Sequence variants of a nanobody against a bacterial isochorismatase

The target was a bacterial isochorismatase with this sequence: MSTALIIVDIQNDYFPNGKMELSNPEKAAVNAAKVLEWFRQNYKDNIFHIQHIASDPGSGFFLPDTEGVEIHETVLPLEHETIINKHFPNSFLKTELESKLKEKGLTKVVVVGMMTHMCIDSTVRAAVDLGYETTLIEDACATRDLSYQDKVVPAEQVHYAFVGALNGMYANVISTDDFLQQN

The starting nanobody, numbered sequentially along its chain, was: QVQLQESGGGLVQPGGSLRLSCAASGFTSEYGSMSWVRQAPGEGREWVSDIVLLFDSTFYADSVKGRFTIARDNVKNTLYLLMDSLKSDDTAVYYCARGWAFALSTKRSISHWGQGTQVTVSS

The predicted pose of the binder on its target:
Amino acid sequence: MSTALIIVDIQNDYFPNGKMELSNPEKAAVNAAKVLEWFRQNYKDNIFHIQHIASDPGSGFFLPDTEGVEIHETVLPLEHETIINKHFPNSFLKTELESKLKEKGLTKVVVVGMMTHMCIDSTVRAAVDLGYETTLIEDACATRDLSYQDKVVPAEQVHYAFVGALNGMYANVISTDDFLQQN
Amino acid sequence: QVQLQESGGGLVQPGGSLRLSCAASGFTSEYGSMSWVRQAPGEGREWVSDIVLLFDSTFYADSVKGRFTIARDNVKNTLYLLMDSLKSDDTAVYYCARGWAFALSTKRSISHWGQGTQVTVSS
């Protein structure tokens, strides 16, 4: 199988008591853990954990040397699993992600993680622009409310707007159950 | 308060068996992993085995696969390492660990360690 699992930013600051708590982050993380378990059982060398580390102390979350930056225990990396640090929403930007995918001959990616509207959106679009056949597991992704001026868009509507925009032209958007049944 | 206490180490002849135990307290989460890690004198730490708590799936280093078995008892909150066919190069201090993580750039590699238990394999 030439498919990599890319787990984007499932980190403690997105969870209760974190600095940037999302809507229903645990449900998304448990779904991501199911996909991760499938890869561990079938293609253990095709797993890539992406960890966002804030470059600017003023960012307010994912700060170095905090509990908030640590990968959440639902998807905690095992000893020999690859961890890639990033400092931008796009998981490919100024990281070793593409070089590691190429080393292993991986040409397809399955994406799970957070946030749907930011790092997931950016990473999926980048993967497709780089030529990777991309699957997004939408119920293994989470986001938060967004606002522009006085207009507030609830997290659920943010989520479906962004996955809807990606579906078809960019990615094959499916559920955790669809992924597990196909495989 | 989170605590891990290893026991069951000792002196054993090559080919022998031991069962290590790790009593865990203060942990309430059903997520994450528990691990056995060992360190021989003058050497770095070496990962031995993991159990992923959500699925009870188990993983082993190649050096111990087929000889060691990780298991847990959720009622007693105890992690075990069953070691068979022991060799002299299995001699090490064995540590139980929770939250084995590798964000080395962030210095958050393990959230909790036990104090270790010595296993010595010699004739």

All structures and binding effects described here were predicted by computation, and none was measured in an experiment.

The first design carried L104G in the nanobody's CDR3 and was predicted to bind much more weakly than the start. L104 had made no stable contact with the target, and with glycine there the nanobody could not be placed reliably. The contacts did not explain the drop, and the start remained the parent sequence.

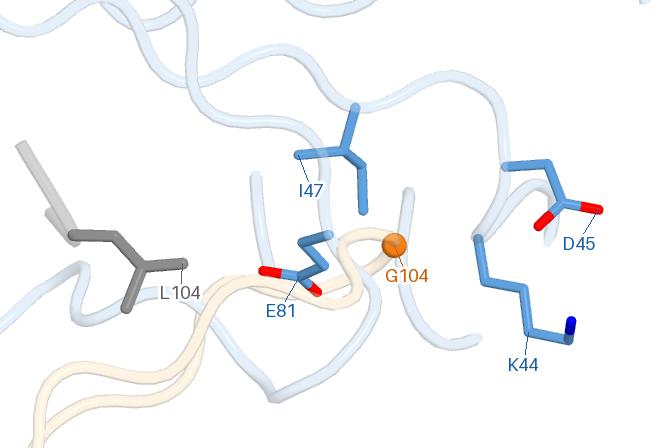
Binder mutation L104G with target K44, D45, I47 and E81, showing the old side chain in gray, the new one in orange and target residues in blue. These views use one predicted model apiece and draw its polar contacts as dashes; the text counts only contacts that most of the models share.

D50S, in CDR2, had a strongly negative predicted effect. Binder D50 had rested against target L78, whereas the serine variant had no dependable binding orientation. Aspartate's size or charge may have mattered here, and it was retained.

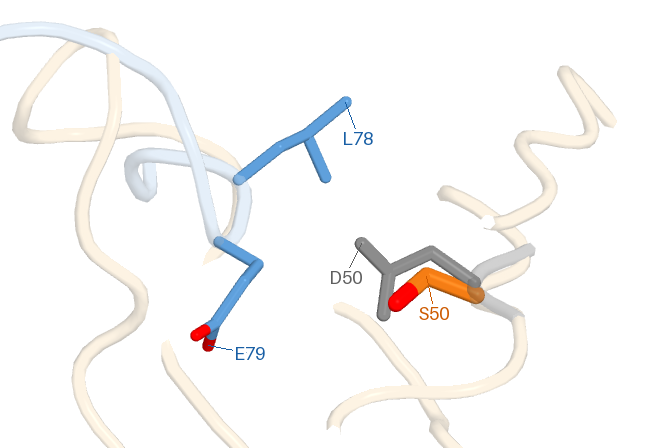
Binder mutation D50S with target L78 and E79.

With F102K in CDR3, the nanobody was predicted to bind much more tightly. Neither residue held a consistent contact with the target, so the cause was uncertain. One possibility is that a positive charge suited this glutamate-rich surface better than a hydrophobic ring. This design became the parent sequence.

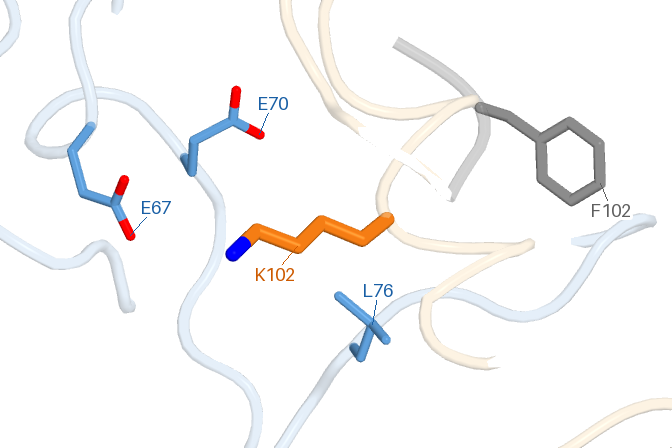
Binder mutation F102K with target E67, E70 and L76.

The CDR2 mutation V52S made predicted binding much weaker. Binder V52 had packed against target L78, and the serine variant could not be positioned with confidence. A small polar side chain may have given less support to the loop or to the hydrophobic surface facing that leucine. Valine stayed.

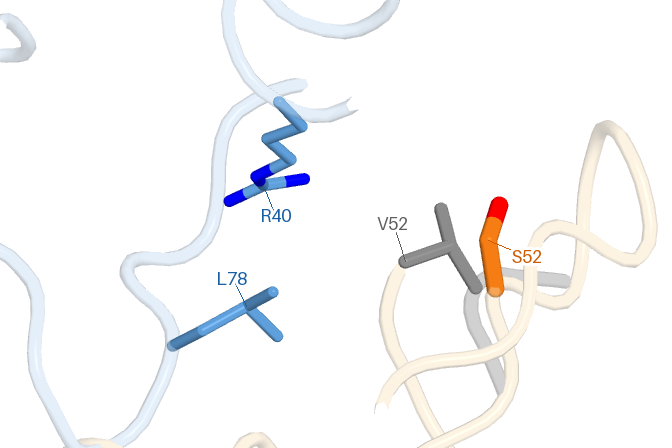
Binder mutation V52S with target R40 and L78.

For S33V, in CDR1, the predicted effect was positive. Serine had only grazed target L76 and L78, while valine packed against both, probably because its branched hydrocarbon side chain matched the leucines better. The nanobody also shifted, separating binder V52 from target L78 and binder W100 from target E79. S33V joined F102K in the parent sequence.

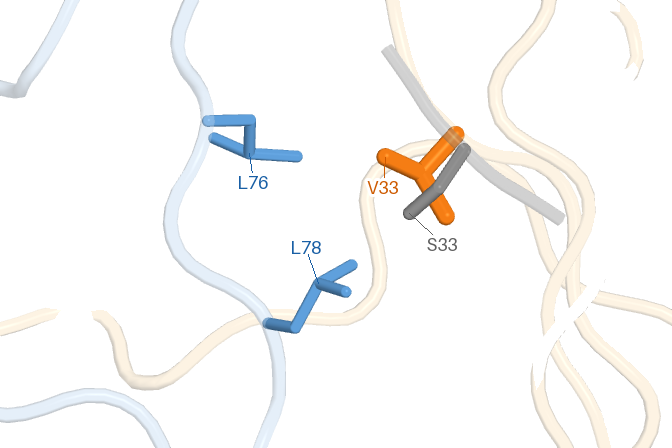
Binder mutation S33V with target L76 and L78.

The next design combined G99P/L104G in CDR3 and was predicted to bind more tightly. Binder P99 settled against target L76, which glycine had hardly reached. Binder L104 had by now been brushing target Q51 and N85, and G104 formed a backbone hydrogen bond to that asparagine. Elsewhere, binder D50 gained a hydrogen bond to the backbone of target E79, the backbone of binder A101 bonded to target Q51, and binder V52 returned to target L78.

Proline restricts a backbone and glycine frees it, so together they may have reshaped the loop. L104G alone had been harmful in the starting sequence, which suggested that its effect depended on the surrounding residues. Both mutations were carried forward, and neither could be credited separately.

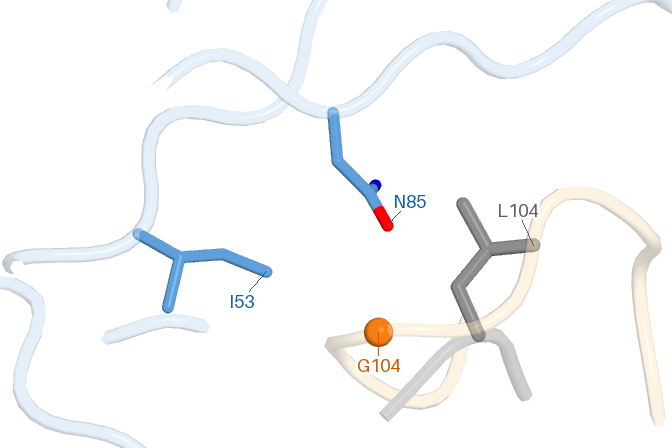
Binder mutation L104G with target I53 and N85.

S29Y/R108L, spanning CDR1 and CDR3, was predicted to bind much more weakly. Binder R108 had formed a salt bridge with target E79 and a hydrogen bond to the backbone of target P77. Leucine lay against target P77, L78 and E79 but could make neither polar interaction. Binder Y29 lost serine's faint contact with target E73, and framework W47 left target E79 and H80. Relief of a like-charge approach between binder E30 and target E26 evidently did not compensate, and the pair was dropped.

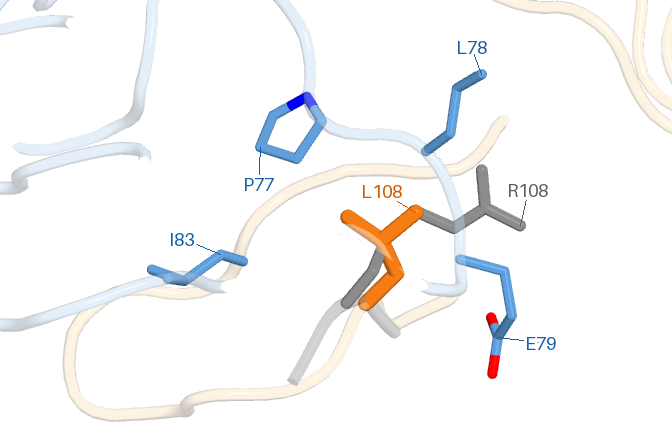
Binder mutation R108L with target P77, L78, E79 and I83.

The CDR3 pair P99Y/R108Y had a large negative effect on predicted binding. Binder Y99 only skimmed target L76 and E79, where proline had sat firmly against the leucine. Binder Y108 preserved packing with target L78 and E79 but lacked arginine's polar bonds. Although binder W100 gained a hydrogen bond to target E70, those from binder D50 and A101 disappeared. Either ring could have disturbed the fit, and neither was kept.

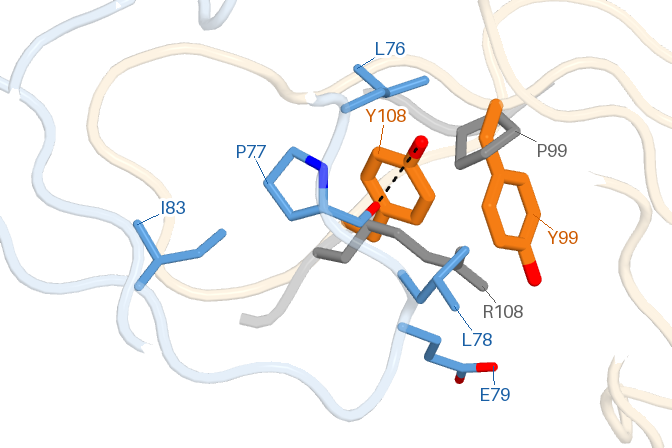
Binder mutations P99Y/R108Y with target L76, P77, L78 and E79.

With D50Y/S57D in CDR2, predicted binding was far weaker. In the parent sequence, binder D50 had hydrogen-bonded to the backbone of target E79, and binder S57 to target E37. No reliable complex emerged for the variant. Tyrosine may have crowded target L78, and the new aspartate may have been repelled by target E37. The parent sequence was unchanged.

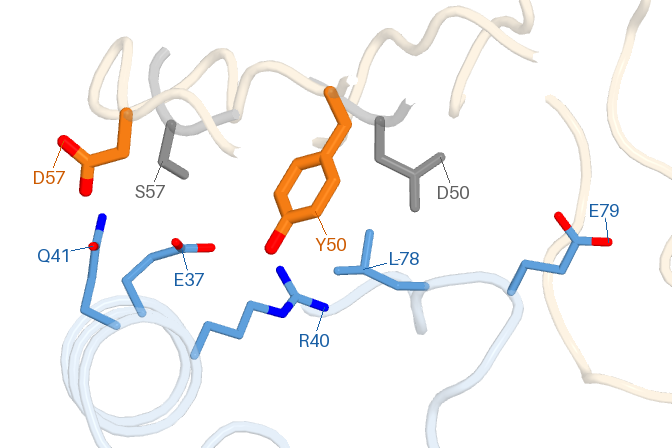
Binder mutations D50Y/S57D with target E37, R40, Q41, L78 and E79.

The design V33I/W100N/S105L, in CDR1 and CDR3, was predicted to bind more tightly. Binder I33 maintained hydrophobic contact with target L76 and L78. Binder N100 lay against target E70, as tryptophan had, and added a hydrogen bond, as suits an amide beside a carboxylate. Binder S105 had scarcely met target I83 and N85, whereas L105 bonded to the latter through its backbone.

Further along the loop, binder T106 paired its backbone with that of target I83, and binder K107 packed against target H80 and bonded to its backbone. These gains plausibly outweighed the packing lost at binder V52, P99 and A101, though the mutations' separate contributions were unknown. All three entered the parent sequence.

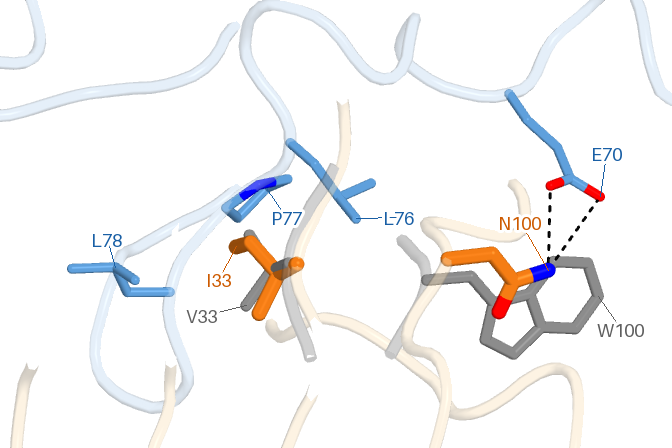
Binder mutations V33I/W100N with target E70, L76, P77 and L78.

R108Y on its own had a strongly negative predicted effect. Tyrosine still leaned on target L78 and E79, but the salt bridge to target E79 and the hydrogen bond to the backbone of target P77 were gone. Binder D50 and K107 also lost their hydrogen bonds. This single mutation suggested that arginine's charged, hydrogen-bonding tip helped hold neighboring contacts in place, and R108 was retained.

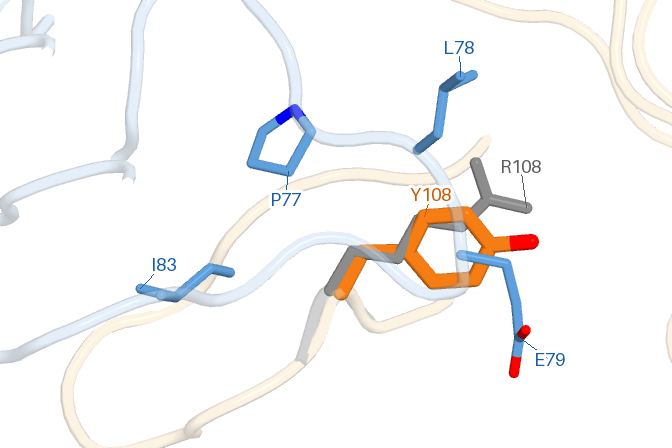
Binder mutation R108Y with target P77, L78, E79 and I83.

Y31F/N100S/R108Y was predicted to bind far more weakly. Lacking a hydroxyl, binder F31 in CDR1 lost its hold on target E26 while staying against target V30, E73 and T74. The shorter binder S100 no longer bonded to target E70, and Y108 again lacked arginine's polar interactions. Backbone hydrogen bonds from binder L105 and T106 vanished too. The design was set aside, but since R108Y alone had caused a large drop, it said little about the other two mutations.

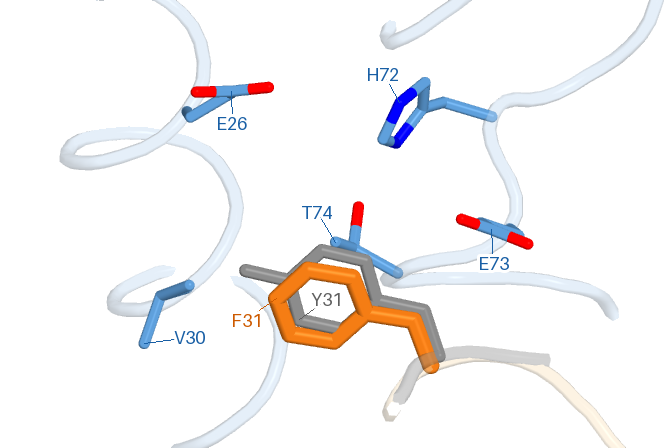
Binder mutation Y31F with target E26, V30, E73 and T74.

For R98Y/P99T, in CDR3, the predicted effect was sharply negative. Binder R98 had formed a salt bridge with target E73, which tyrosine touched only lightly. Binder T99 made fuller contact with target L76 than proline did in this parent sequence, yet hydrogen bonds from binder G32, D50 and N100 were lost. Removing the charge, releasing proline's constraint on the loop, or both could have been responsible. Neither mutation was adopted.

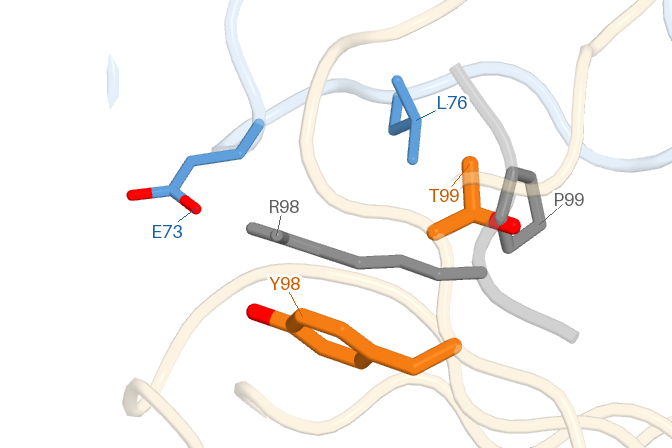
Binder mutations R98Y/P99T with target E73 and L76.

D50S/A103Y gave much weaker predicted binding. Binder S50 lost the hydrogen bond to the backbone of target E79 and most of the contact with target L78. Binder A103, in CDR3, had nestled against target I53 and V69, while tyrosine lay on target I83 instead, perhaps because it was too large for the original spot. Hydrogen bonds from binder N100, A101 and L105 also went. D50S had already been harmful alone, so the blame could not be assigned to A103Y. Both were discarded.

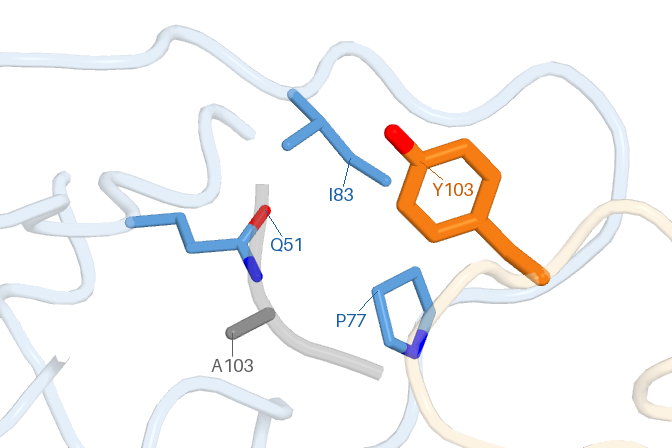
Binder mutation A103Y with target Q51, P77 and I83.

Y31K left predicted binding about the same. Binder Y31 had hydrogen-bonded to target E26 and packed against target E26, V30, E73 and T74, of which lysine kept only E73. The bonds from binder G32 and R98 to target E73 were lost as well. The contacts did not account for the neutral result, although a positive charge near the glutamates may have offset the losses. The parent sequence kept tyrosine.

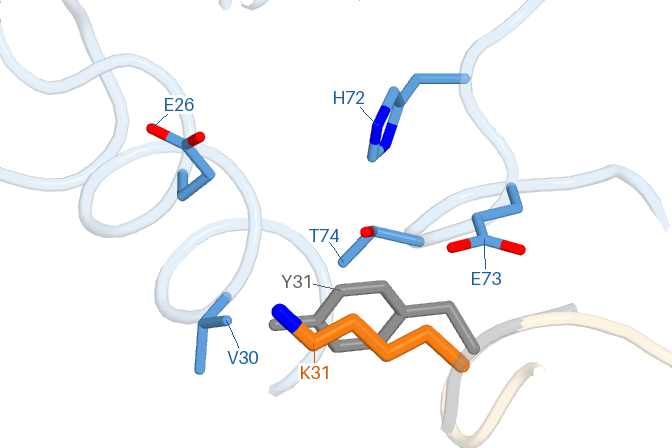
Binder mutation Y31K with target E26, V30, E73 and T74.

With R108K, the nanobody was predicted to bind more weakly. Lysine preserved the charge and the packing against target L78 and E79, but formed neither the salt bridge nor the hydrogen bond to the backbone of target P77. Binder K107 also let go of target H80. Charge alone seemed insufficient, probably because arginine's broad guanidinium group can reach several acceptors at once. Arginine stayed.

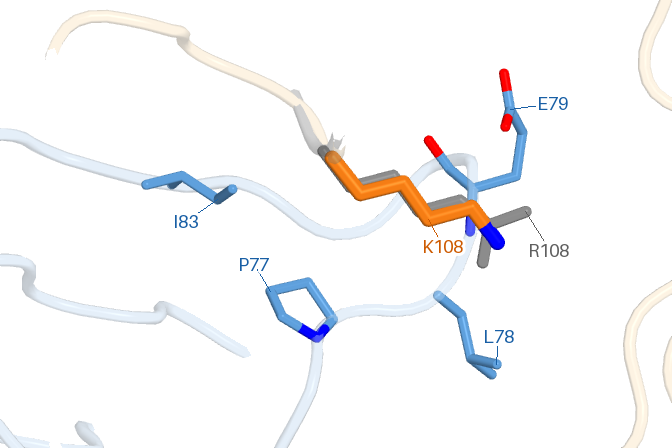
Binder mutation R108K with target P77, L78, E79 and I83.

The best design overall carried S33I/G99P/W100N/F102K/L104G/S105L relative to the start. It was predicted to bind much more tightly than the starting nanobody, with a confidently modelled interface. Its sequence was: QVQLQESGGGLVQPGGSLRLSCAASGFTSEYGIMSWVRQAPGEGREWVSDIVLLFDSTFYADSVKGRFTIARDNVKNTLYLLMDSLKSDDTAVYYCARPNAKAGLTKRSISHWGQGTQVTVSS

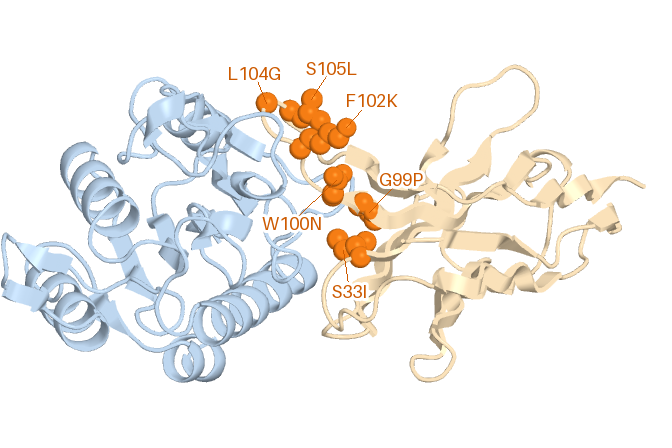
The whole final complex, with the target in pale blue, the binder in pale orange and side chains that differ from the start as orange spheres.

Taken together, the predictions favored a binder that covered target L76 and L78 with hydrophobic side chains and met the surrounding glutamates with hydrogen-bond donors or positive charges. The clearest preferences on the binder were arginine at 108 facing target P77 and E79, valine or isoleucine at 33 on the leucines, and aspartate at 50 and valine at 52 nearby. Lysine was strongly preferred to phenylalanine at 102, despite having no lasting partner.

With less direct support, the predictions favored a CDR3 with R98 near target E73, proline at 99, asparagine at 100 against target E70, small residues at 103 and 104, and backbone hydrogen bonds to target Q51, I83 and N85. Binder Y31, F55, S57 and F59 covered the helical surface from target E26 to R40, with position 31 also accepting lysine. The changes to avoid were serine at binder 50 or 52, replacement of R108 even by lysine, and the tested combinations that put tyrosine at 50, 98, 99 or 103.